The target is a thioredoxin-dependent peroxiredoxin, with this sequence: MLDVGDEAPEFELPNQHDETVRRSDFEGERLVVYFYPRANTEGCTTEACAFNDANPDFDDRGVNVVGISDDPVADLESFADDYDLAFDLCSDEMGEVATLYDSYGEKQMFGNTFDGVFRNTYVVGPDGRIEAVYEDVTPEGHAEEILADLEESSTELAP

The starting design is a helical minibinder of 89 residues: GRRELRKEIEKAAKEMYEFYKKSPMEVYKRAKEVMEKRGFSKEQIKIFLKLQDTGMPPHLIFNYFINEGLVSPEEILKAMREVLKLLRR

Backbone model:
Amino acid sequence: MLDVGDEAPEFELPNQHDETVRRSDFEGERLVVYFYPRANTEGCTTEACAFNDANPDFDDRGVNVVGISDDPVADLESFADDYDLAFDLCSDEMGEVATLYDSYGEKQMFGNTFDGVFRNTYVVGPDGRIEAVYEDVTPEGHAEEILADLEESSTELAP
Amino acid sequence: GRRELRKEIEKAAKEMYEFYKKSPMEVYKRAKEVMEKRGFSKEQIKIFLKLQDTGMPPHLIFNYFINEGLVSPEEILKAMREVLKLLRR
Repeated sequence: MLDVGDEAPEFELPNQHDETVRRSDFEGERLVVYFYPRANTEGCTTEACAFNDANPDFDDRGVNVVGISDDPVADLESFADDYDLAFDLCSDEMGEVATLYDSYGEKQMFGNTFDGVFRNTYVVGPDGRIEAVYEDVTPEGHAEEILADLEESSTELAP
Repeated sequence: GRRELRKEIEKAAKEMYEFYKKSPMEVYKRAKEVMEKRGFSKEQIKIFLKLQDTGMPPHLIFNYFINEGLVSPEEILKAMREVLKLLRR
């Protein structure tokens, strides 16, 4: 895992609409970057829908959300269409960006070995530095967890 | 024979993986449809979906079914061939 305070790696990836999305596009605002193994699965759909449902609350706080997987653009387009997902879903087919975020590698499960994306989330501050790290997340409740953590930080700054 | 069966399973698995690299979603979808049509149990389909959620490719999930004795190698080969037939269209 990358550490809090590290500069978040730059990325340049196509989203579900084949539009280029860059980490630097979000400078000056906070960015949630979450990695997930496979579009249109029960767990990944639960996670994406929860982020989508929470999107107005993230927007109210000036927080952007980007999901990254090794799915091709066409599969991400179908995924977004099926569930009306409005935030950017970026295609990292070779796992290169996930590797930079220490979120790609060998999985050993049930006698099989394969490479894939790990379910990790980073919160990147307006200055491009990592503010929070969530390792090996459970899809259920994750978006709410991040939102609650952001609200607690805002409350601590209030009188 | 058994050796010939293994070679046919490996051949089908390799072809399924070539389709998977182009569209993982399409291969998972067709595999689930074929499993349902061929009468795989609800428990077997739930296992498939659970392993899919980890990103495990369909041919490896089918390999797991064989190795655990959940489904016979003959039935897996038939399922794989039906999946490939749908994907080639």

The site on the target includes a stretch from Pro37 to Cys44, the nearby Arg119, a helix bearing Asp75, Ser78 and Phe79, and a segment of strands and loop from Lys107 to Phe114. The binder meets it with residues around positions 20 to 28 and 51 to 64. All structures and changes in binding described here are computed, and no measurement has confirmed them. Each variant is made from, and compared with, the best design so far, called the template.

Problem: What happens when the binder's second helix receives Tyr28Glu?

Solution: The mutation is expected to enhance affinity, and the variant becomes the template. Glutamate lies against the target's Arg38, as tyrosine did, and elsewhere the binder's Asp53 gains a backbone hydrogen bond to the target's Arg119. A negative charge plausibly suits the neighborhood of an arginine, although no salt bridge appears at position 28.

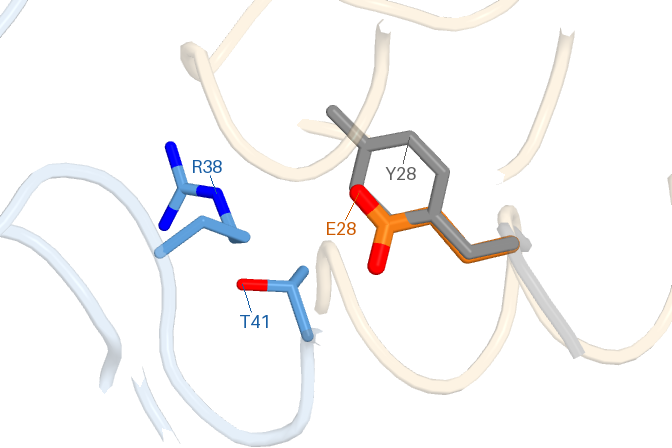
Tyr28Glu is shown near the target's Arg38 and Thr41, with the old side chain in gray, the new one in orange and target residues in blue. These views use one predicted model apiece and draw its polar contacts as dashes; the description keeps to bonds found in a majority of the models.

Problem: How does the new template respond to Glu28Asp + Gln44Lys?

Solution: This variant is superior by the score, so both mutations are carried forward. The shorter Asp28 keeps the charge but only grazes the target's Arg38. Position 44, in the third helix, has no lasting target contact as glutamine or lysine. These contacts do not explain the gain, and neither mutation can take the credit alone.

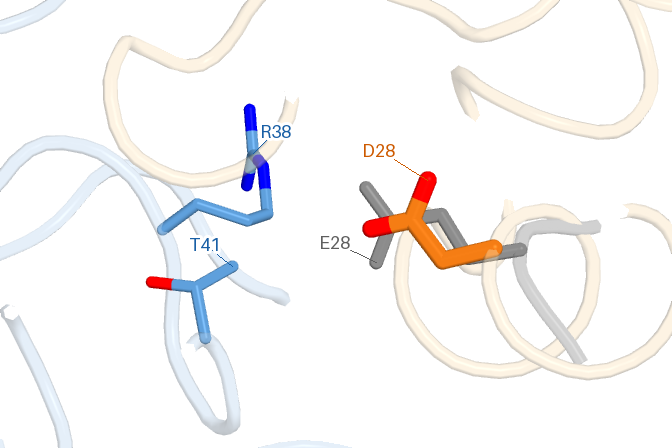
Glu28Asp is shown with the target's Arg38 and Thr41.

Problem: What follows from placing two tyrosines, Met25Tyr + Gln52Tyr?

Solution: Predicted binding is reduced, and the template stands. In the second helix, Tyr25 keeps methionine's contacts with the target's Asn40, Asp75 and Ser78 but loses Phe79. In the third, Tyr52 rests on the target's Arg38 and Thr41, which glutamine only brushed. Meanwhile the binder's Asp53 loses its packing on Gly43 and its backbone hydrogen bond to Arg119, and its Met56 leaves Asn112. The ring at 52 may gain contact at its neighbors' expense, but this pair cannot separate the causes.

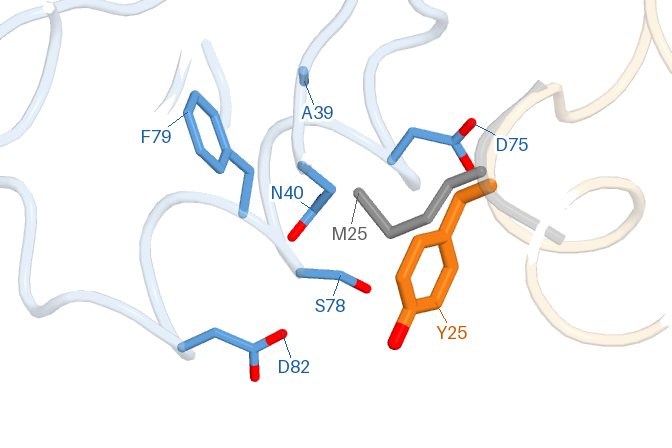
Met25Tyr is shown among the target's Ala39, Asn40, Asp75, Ser78, Phe79 and Asp82.

Problem: What does Pro57Leu do in the loop between the binder's third and fourth helices?

Solution: It is expected to reduce affinity greatly and is not kept. Proline sits against the target's Phe114, whereas leucine finds no stable partner. The binder's Leu60 also loses its backbone hydrogen bond to the target's Asn112, though its Tyr20 gains packing on Arg38. Proline restricts the backbone, so it probably shapes this loop as well as covering the aromatic ring.

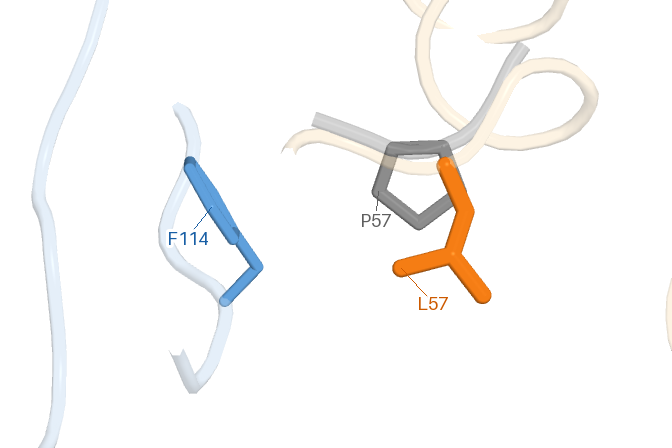
Pro57Leu is shown beside the target's Phe114.

Problem: What is the effect of Asp53Leu in the third helix?

Solution: The variant is far inferior by the score and is set aside. Asp53 hydrogen-bonds to the target's Thr41 and to the backbone of Gly43 and Cys44, and it forms a salt bridge with Arg119. With leucine, the binder cannot be placed on the target with confidence. Leucine is roughly similar in shape but has no charge or side-chain acceptor, which suggests that this pocket needs the carboxylate.

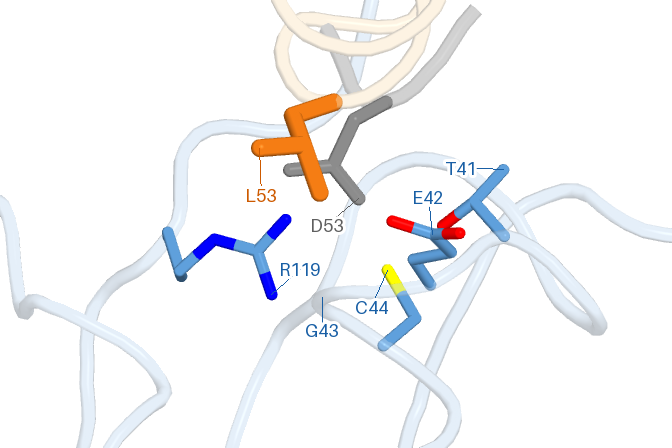
Asp53Leu is shown with the target's Thr41, Glu42, Gly43, Cys44 and Arg119.

Problem: How does Pro24Met, at the start of the second helix, fare?

Solution: Predicted binding falls sharply, so proline stays. Pro24 nestles against the target's Arg38 and Pro72. Methionine keeps Arg38, exchanges Pro72 for Asp71 and adds a backbone hydrogen bond to Asp75, while the binder's Met25 loses the target's Phe79. The new bond evidently does not compensate, perhaps because a compact, rigid ring both fits here and starts the helix well.

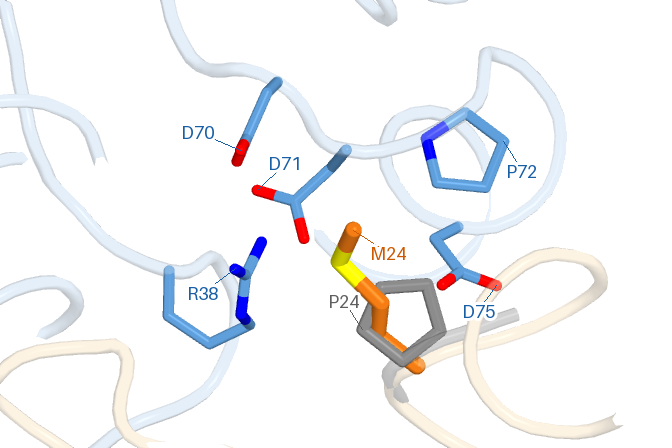
Pro24Met is shown with the target's Arg38, Asp70, Asp71, Pro72 and Asp75.

Problem: What comes of Thr54Asp + Tyr64Pro, in the third and fourth helices?

Solution: A large loss of affinity is expected, and neither mutation is retained. Asp54 preserves threonine's backbone hydrogen bond to the target's Lys107 and its packing on Met109. Pro64 still meets the target's Phe110 and adds Asn112. However, the binder's Met56 and Leu60 both lose Asn112, despite gains elsewhere that include a salt bridge from its Asp28 to Arg38. Proline may distort the fourth helix, or aspartate may sit poorly against the nonpolar Met109.

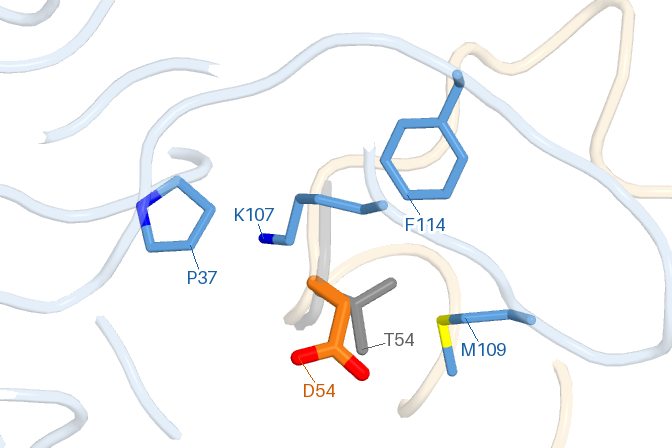
Thr54Asp is shown with the target's Pro37, Lys107, Met109 and Phe114.

Problem: What results from two larger side chains, Ser23Arg + Asp53Trp?

Solution: Predicted binding is much reduced, leaving the template in place. In the loop before the second helix, serine's hydrogen bond to the target's Asp75 gives way to a faint touch from arginine. Trp53 lies against the target's Glu42 and Gly43 and keeps the backbone hydrogen bond to Arg119, but the salt bridge and the bonds to Thr41, Gly43 and Cys44 disappear. The binder's Met25 also loses Phe79. Bulk seems a poor substitute for these polar contacts, though either mutation may contribute.

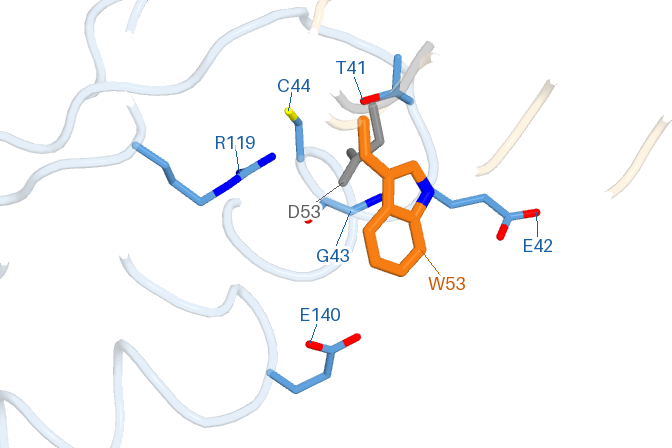
Asp53Trp is shown with the target's Thr41, Glu42, Gly43, Cys44, Arg119 and Glu140.

Problem: How does Lys21Arg + Gln52Tyr compare with the template?

Solution: It is inferior by the score and goes no further. Lys21, in the first helix, just reaches the target's Glu93, and arginine holds no contact. Tyr52 again lies on the target's Arg38 and Thr41, and the binder's Asp53 again loses its Gly43 packing and its backbone bond to Arg119. The binder's Asn63 also loses its hydrogen bond to Asn112. The repeated disturbance of Asp53 casts suspicion on the tyrosine.

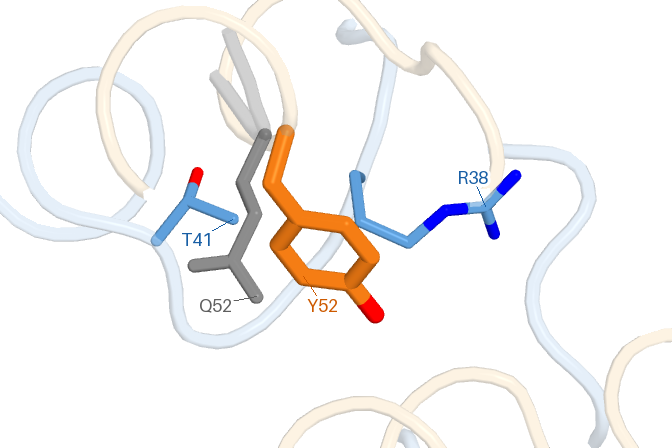
Gln52Tyr is shown against the target's Arg38 and Thr41.

Problem: What is the outcome of Tyr20Gln + Thr54Met?

Solution: The pair is expected to reduce affinity substantially and is dropped. Tyr20, in the first helix, hydrogen-bonds to the target's Arg38, which the shorter glutamine hardly reaches. Met54 retains the contacts with the target's Lys107 and Met109, and the binder's Gln52 settles onto Thr41. Yet the binder's Met56, Leu60 and Asn63 each lose an interaction with the target's Asn112. Both replacements of Thr54 coincide with trouble at Asn112, but neither comes alone, so the link is tentative.

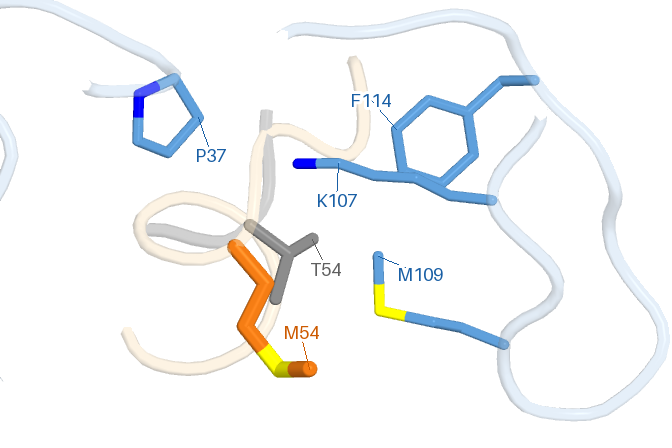
Thr54Met is shown with the target's Pro37, Lys107, Met109 and Phe114.

Problem: What does Pro24Lys + Asp53His do to the interface?

Solution: By the score it is far inferior, and the template is unchanged. Lys24 loses the target's Pro72 but gains a salt bridge with Asp70 and a backbone hydrogen bond to Asp75. His53 hydrogen-bonds to the target's Gly43 and Arg119, without aspartate's salt bridge or its bonds to Thr41 and Cys44. The binder's Tyr20, Asp28 and Gln52 also gain contacts. These additions apparently cannot repay the loss of two residues whose separate replacements were already costly.

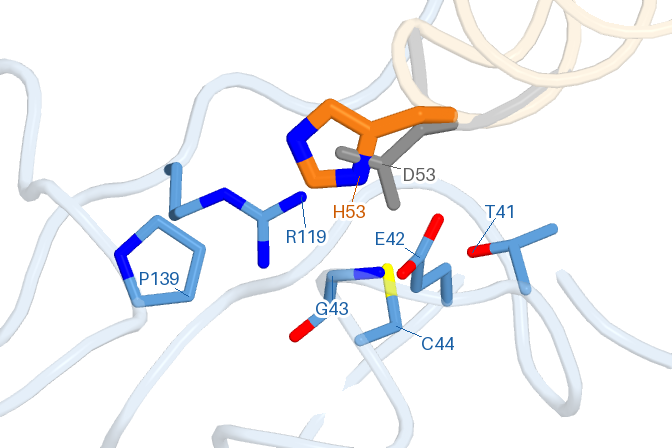
Asp53His is shown with the target's Thr41, Glu42, Gly43, Cys44, Arg119 and Pro139.

Problem: What happens with two branched side chains, Asp53Ile + Pro57Val?

Solution: Predicted binding drops steeply, and the variant is discarded. No reliable bound arrangement emerges, so new contacts cannot be described. Isoleucine cannot reproduce aspartate's side-chain bonds to the target's Thr41, Gly43, Cys44 and Arg119, and valine lacks the ring that rested on Phe114. Given the leucine variants at these positions, either change might suffice.

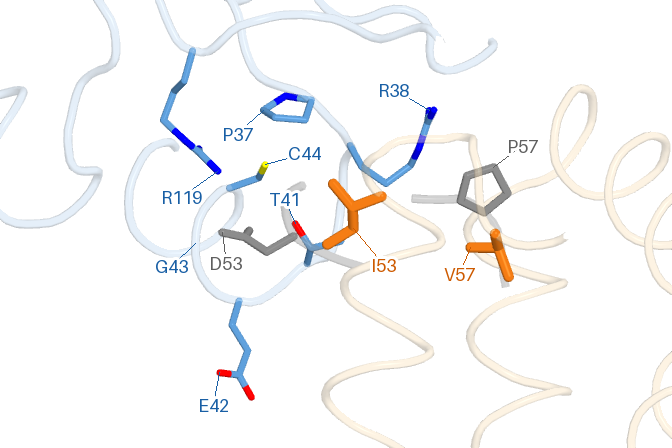
Asp53Ile + Pro57Val is laid onto the template's pose, with the target's Pro37, Arg38, Thr41, Glu42, Gly43, Cys44 and Arg119.

Problem: What does Lys21Arg do by itself?

Solution: Predicted binding is essentially unchanged, and the template keeps lysine. The positive charge is preserved, and only the marginal contact with the target's Glu93 is lost. This points to Gln52Tyr as the likely source of the loss when the two were combined.

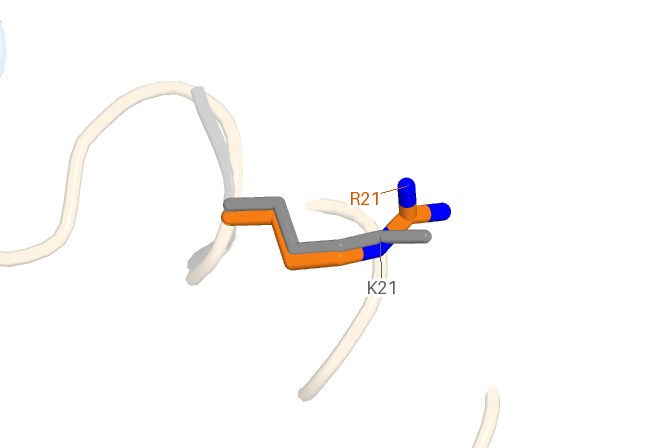
Lys21Arg is shown with no target residue close enough to be drawn.

Problem: And what does Met25Tyr do by itself?

Solution: The variant is about level with the template by the score, so methionine remains. Tyrosine keeps the packing on the target's Asn40 and Asp75 and the backbone hydrogen bond to Asp75, while giving up Ser78 and Phe79. Those last two contacts therefore appear dispensable with tyrosine here, and Gln52Tyr is again implicated in the earlier pairing.

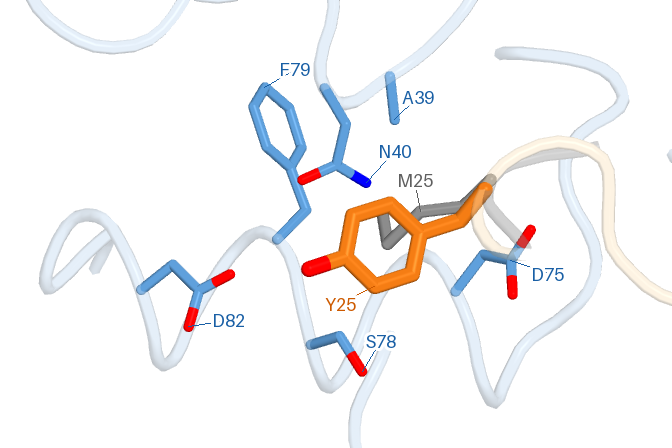
Met25Tyr is shown with the target's Ala39, Asn40, Asp75, Ser78, Phe79 and Asp82.

Problem: What is the consequence of Leu49Phe in the third helix?

Solution: It is expected to reduce affinity and is not adopted. Neither leucine nor phenylalanine makes a persistent target contact, so the contacts offer no explanation. The larger ring might disturb the binder's own packing around the helix that carries Asp53.

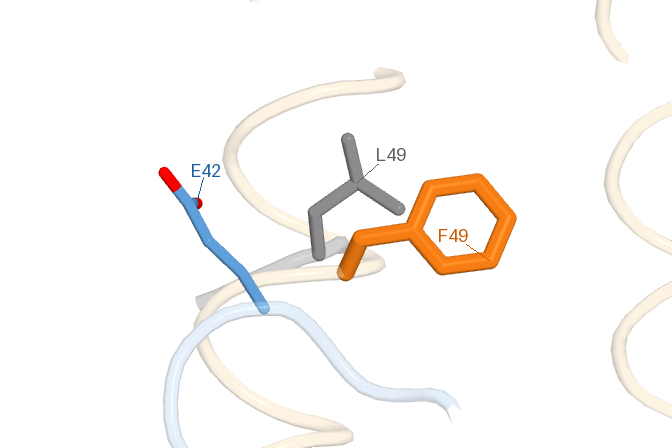
Leu49Phe is shown near the target's Glu42.

Problem: How does the template respond to Asp53Ile + Leu60Gln?

Solution: Predicted binding is greatly reduced, and both mutations are left behind. The model yields no trustworthy placement of the binder. Besides removing the carboxylate at 53, the variant puts a polar side chain in the fourth helix, where leucine covered the target's Asn112 and Phe114. Every variant with an aliphatic residue at 53 lacks a dependable pose, so the effect of Leu60Gln cannot be read separately.

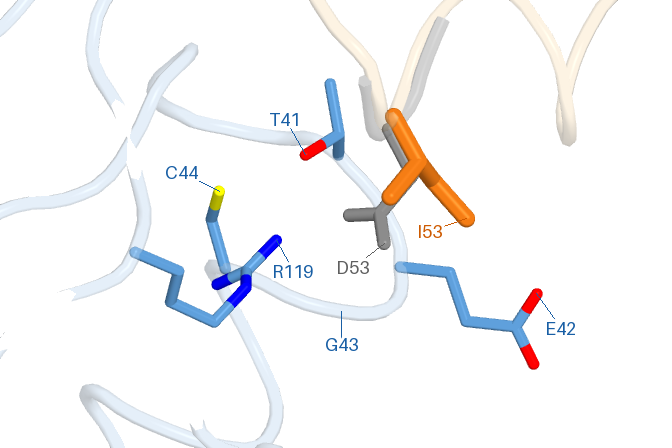
Asp53Ile is shown with the target's Thr41, Glu42, Gly43, Cys44 and Arg119.

Problem: What follows from Asp28Glu + Gln52Val?

Solution: Little change in affinity is expected, and the template is retained. The longer Glu28 reaches the target's Arg38 and forms a salt bridge, while Val52 rests on Thr41. The binder's Asp53 loses its backbone hydrogen bond to Arg119 but, unlike in the Tyr52 variants, keeps its packing on Gly43. Gains and losses may cancel, or both positions may simply tolerate these residues.

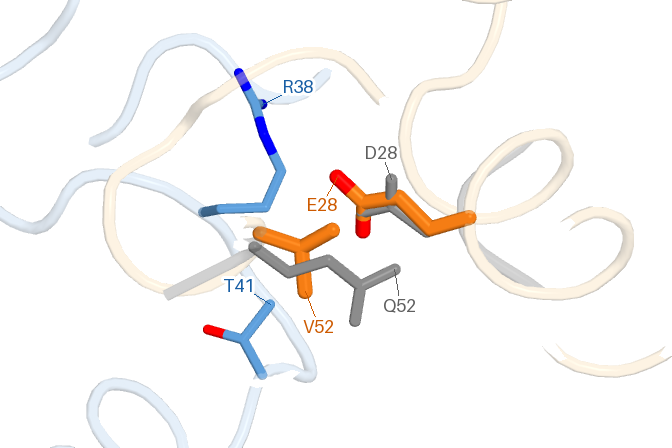
Asp28Glu + Gln52Val is shown with the target's Arg38 and Thr41.

Problem: What is the effect of Leu86Arg in the fifth helix?

Solution: The score is much the same, and leucine stays. Neither side chain engages the target, which probably explains why even a switch from nonpolar to charged matters so little.

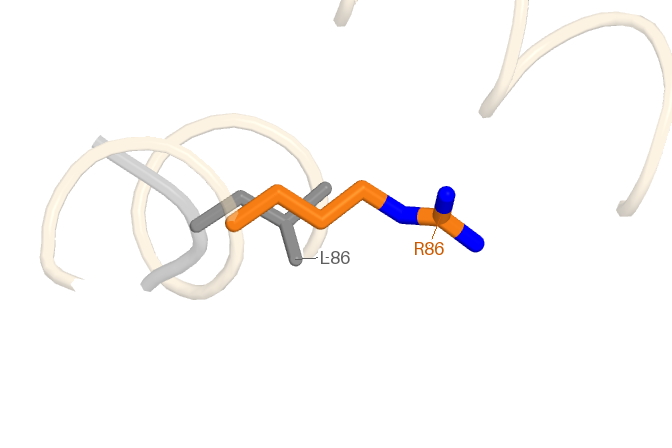
Leu86Arg is shown with no target residue near enough to be drawn.

The best design overall is the template established by the second variant, which differs from the start by Tyr28Asp + Gln44Lys. It is far superior to the start by the score, and its interface is predicted with confidence. Its sequence is: GRRELRKEIEKAAKEMYEFYKKSPMEVDKRAKEVMEKRGFSKEKIKIFLKLQDTGMPPHLIFNYFINEGLVSPEEILKAMREVLKLLRR

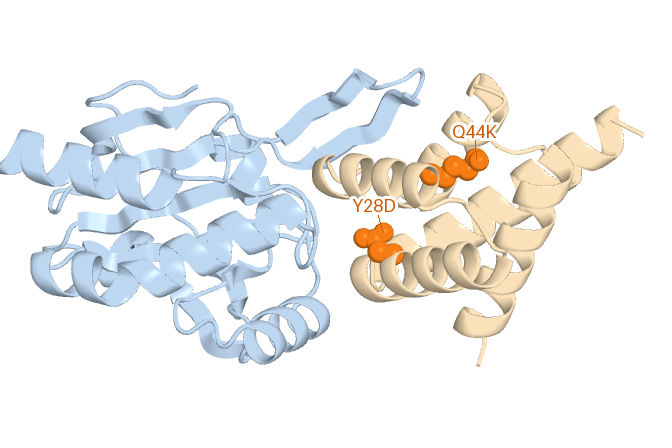
The final complex is shown with the target in pale blue, the binder in pale orange and the side chains that differ from the start as orange spheres.

The predictions favor, above all, aspartate at binder position 53, where a small carboxylate meets the target's Thr41, the backbone of Gly43 and Cys44, and Arg119. Every variant with an aliphatic, aromatic or histidine side chain there fares far worse. They also favor binder prolines at 24, against the target's Arg38 and Pro72, and at 57, against Phe114.

Around these anchors, the favored binder keeps Tyr20 and Ser23 as hydrogen-bond partners for the target's Arg38 and Asp75. Its Leu51, Thr54, Met56, Leu60 and Tyr64 offer largely nonpolar surface to the target's segment from Met109 to Phe114, and its Asn63 bonds to Asn112. Support for these residues is less direct, since they are changed only in pairs or not at all.

On the binder, the predictions prefer an acidic residue to tyrosine at 28, accept methionine or tyrosine at 25, and retain Lys44, whose own contribution is unresolved. They argue against phenylalanine at 49, probably against tyrosine at 52, and against gaining new contacts at the expense of the Asp53 network or either proline.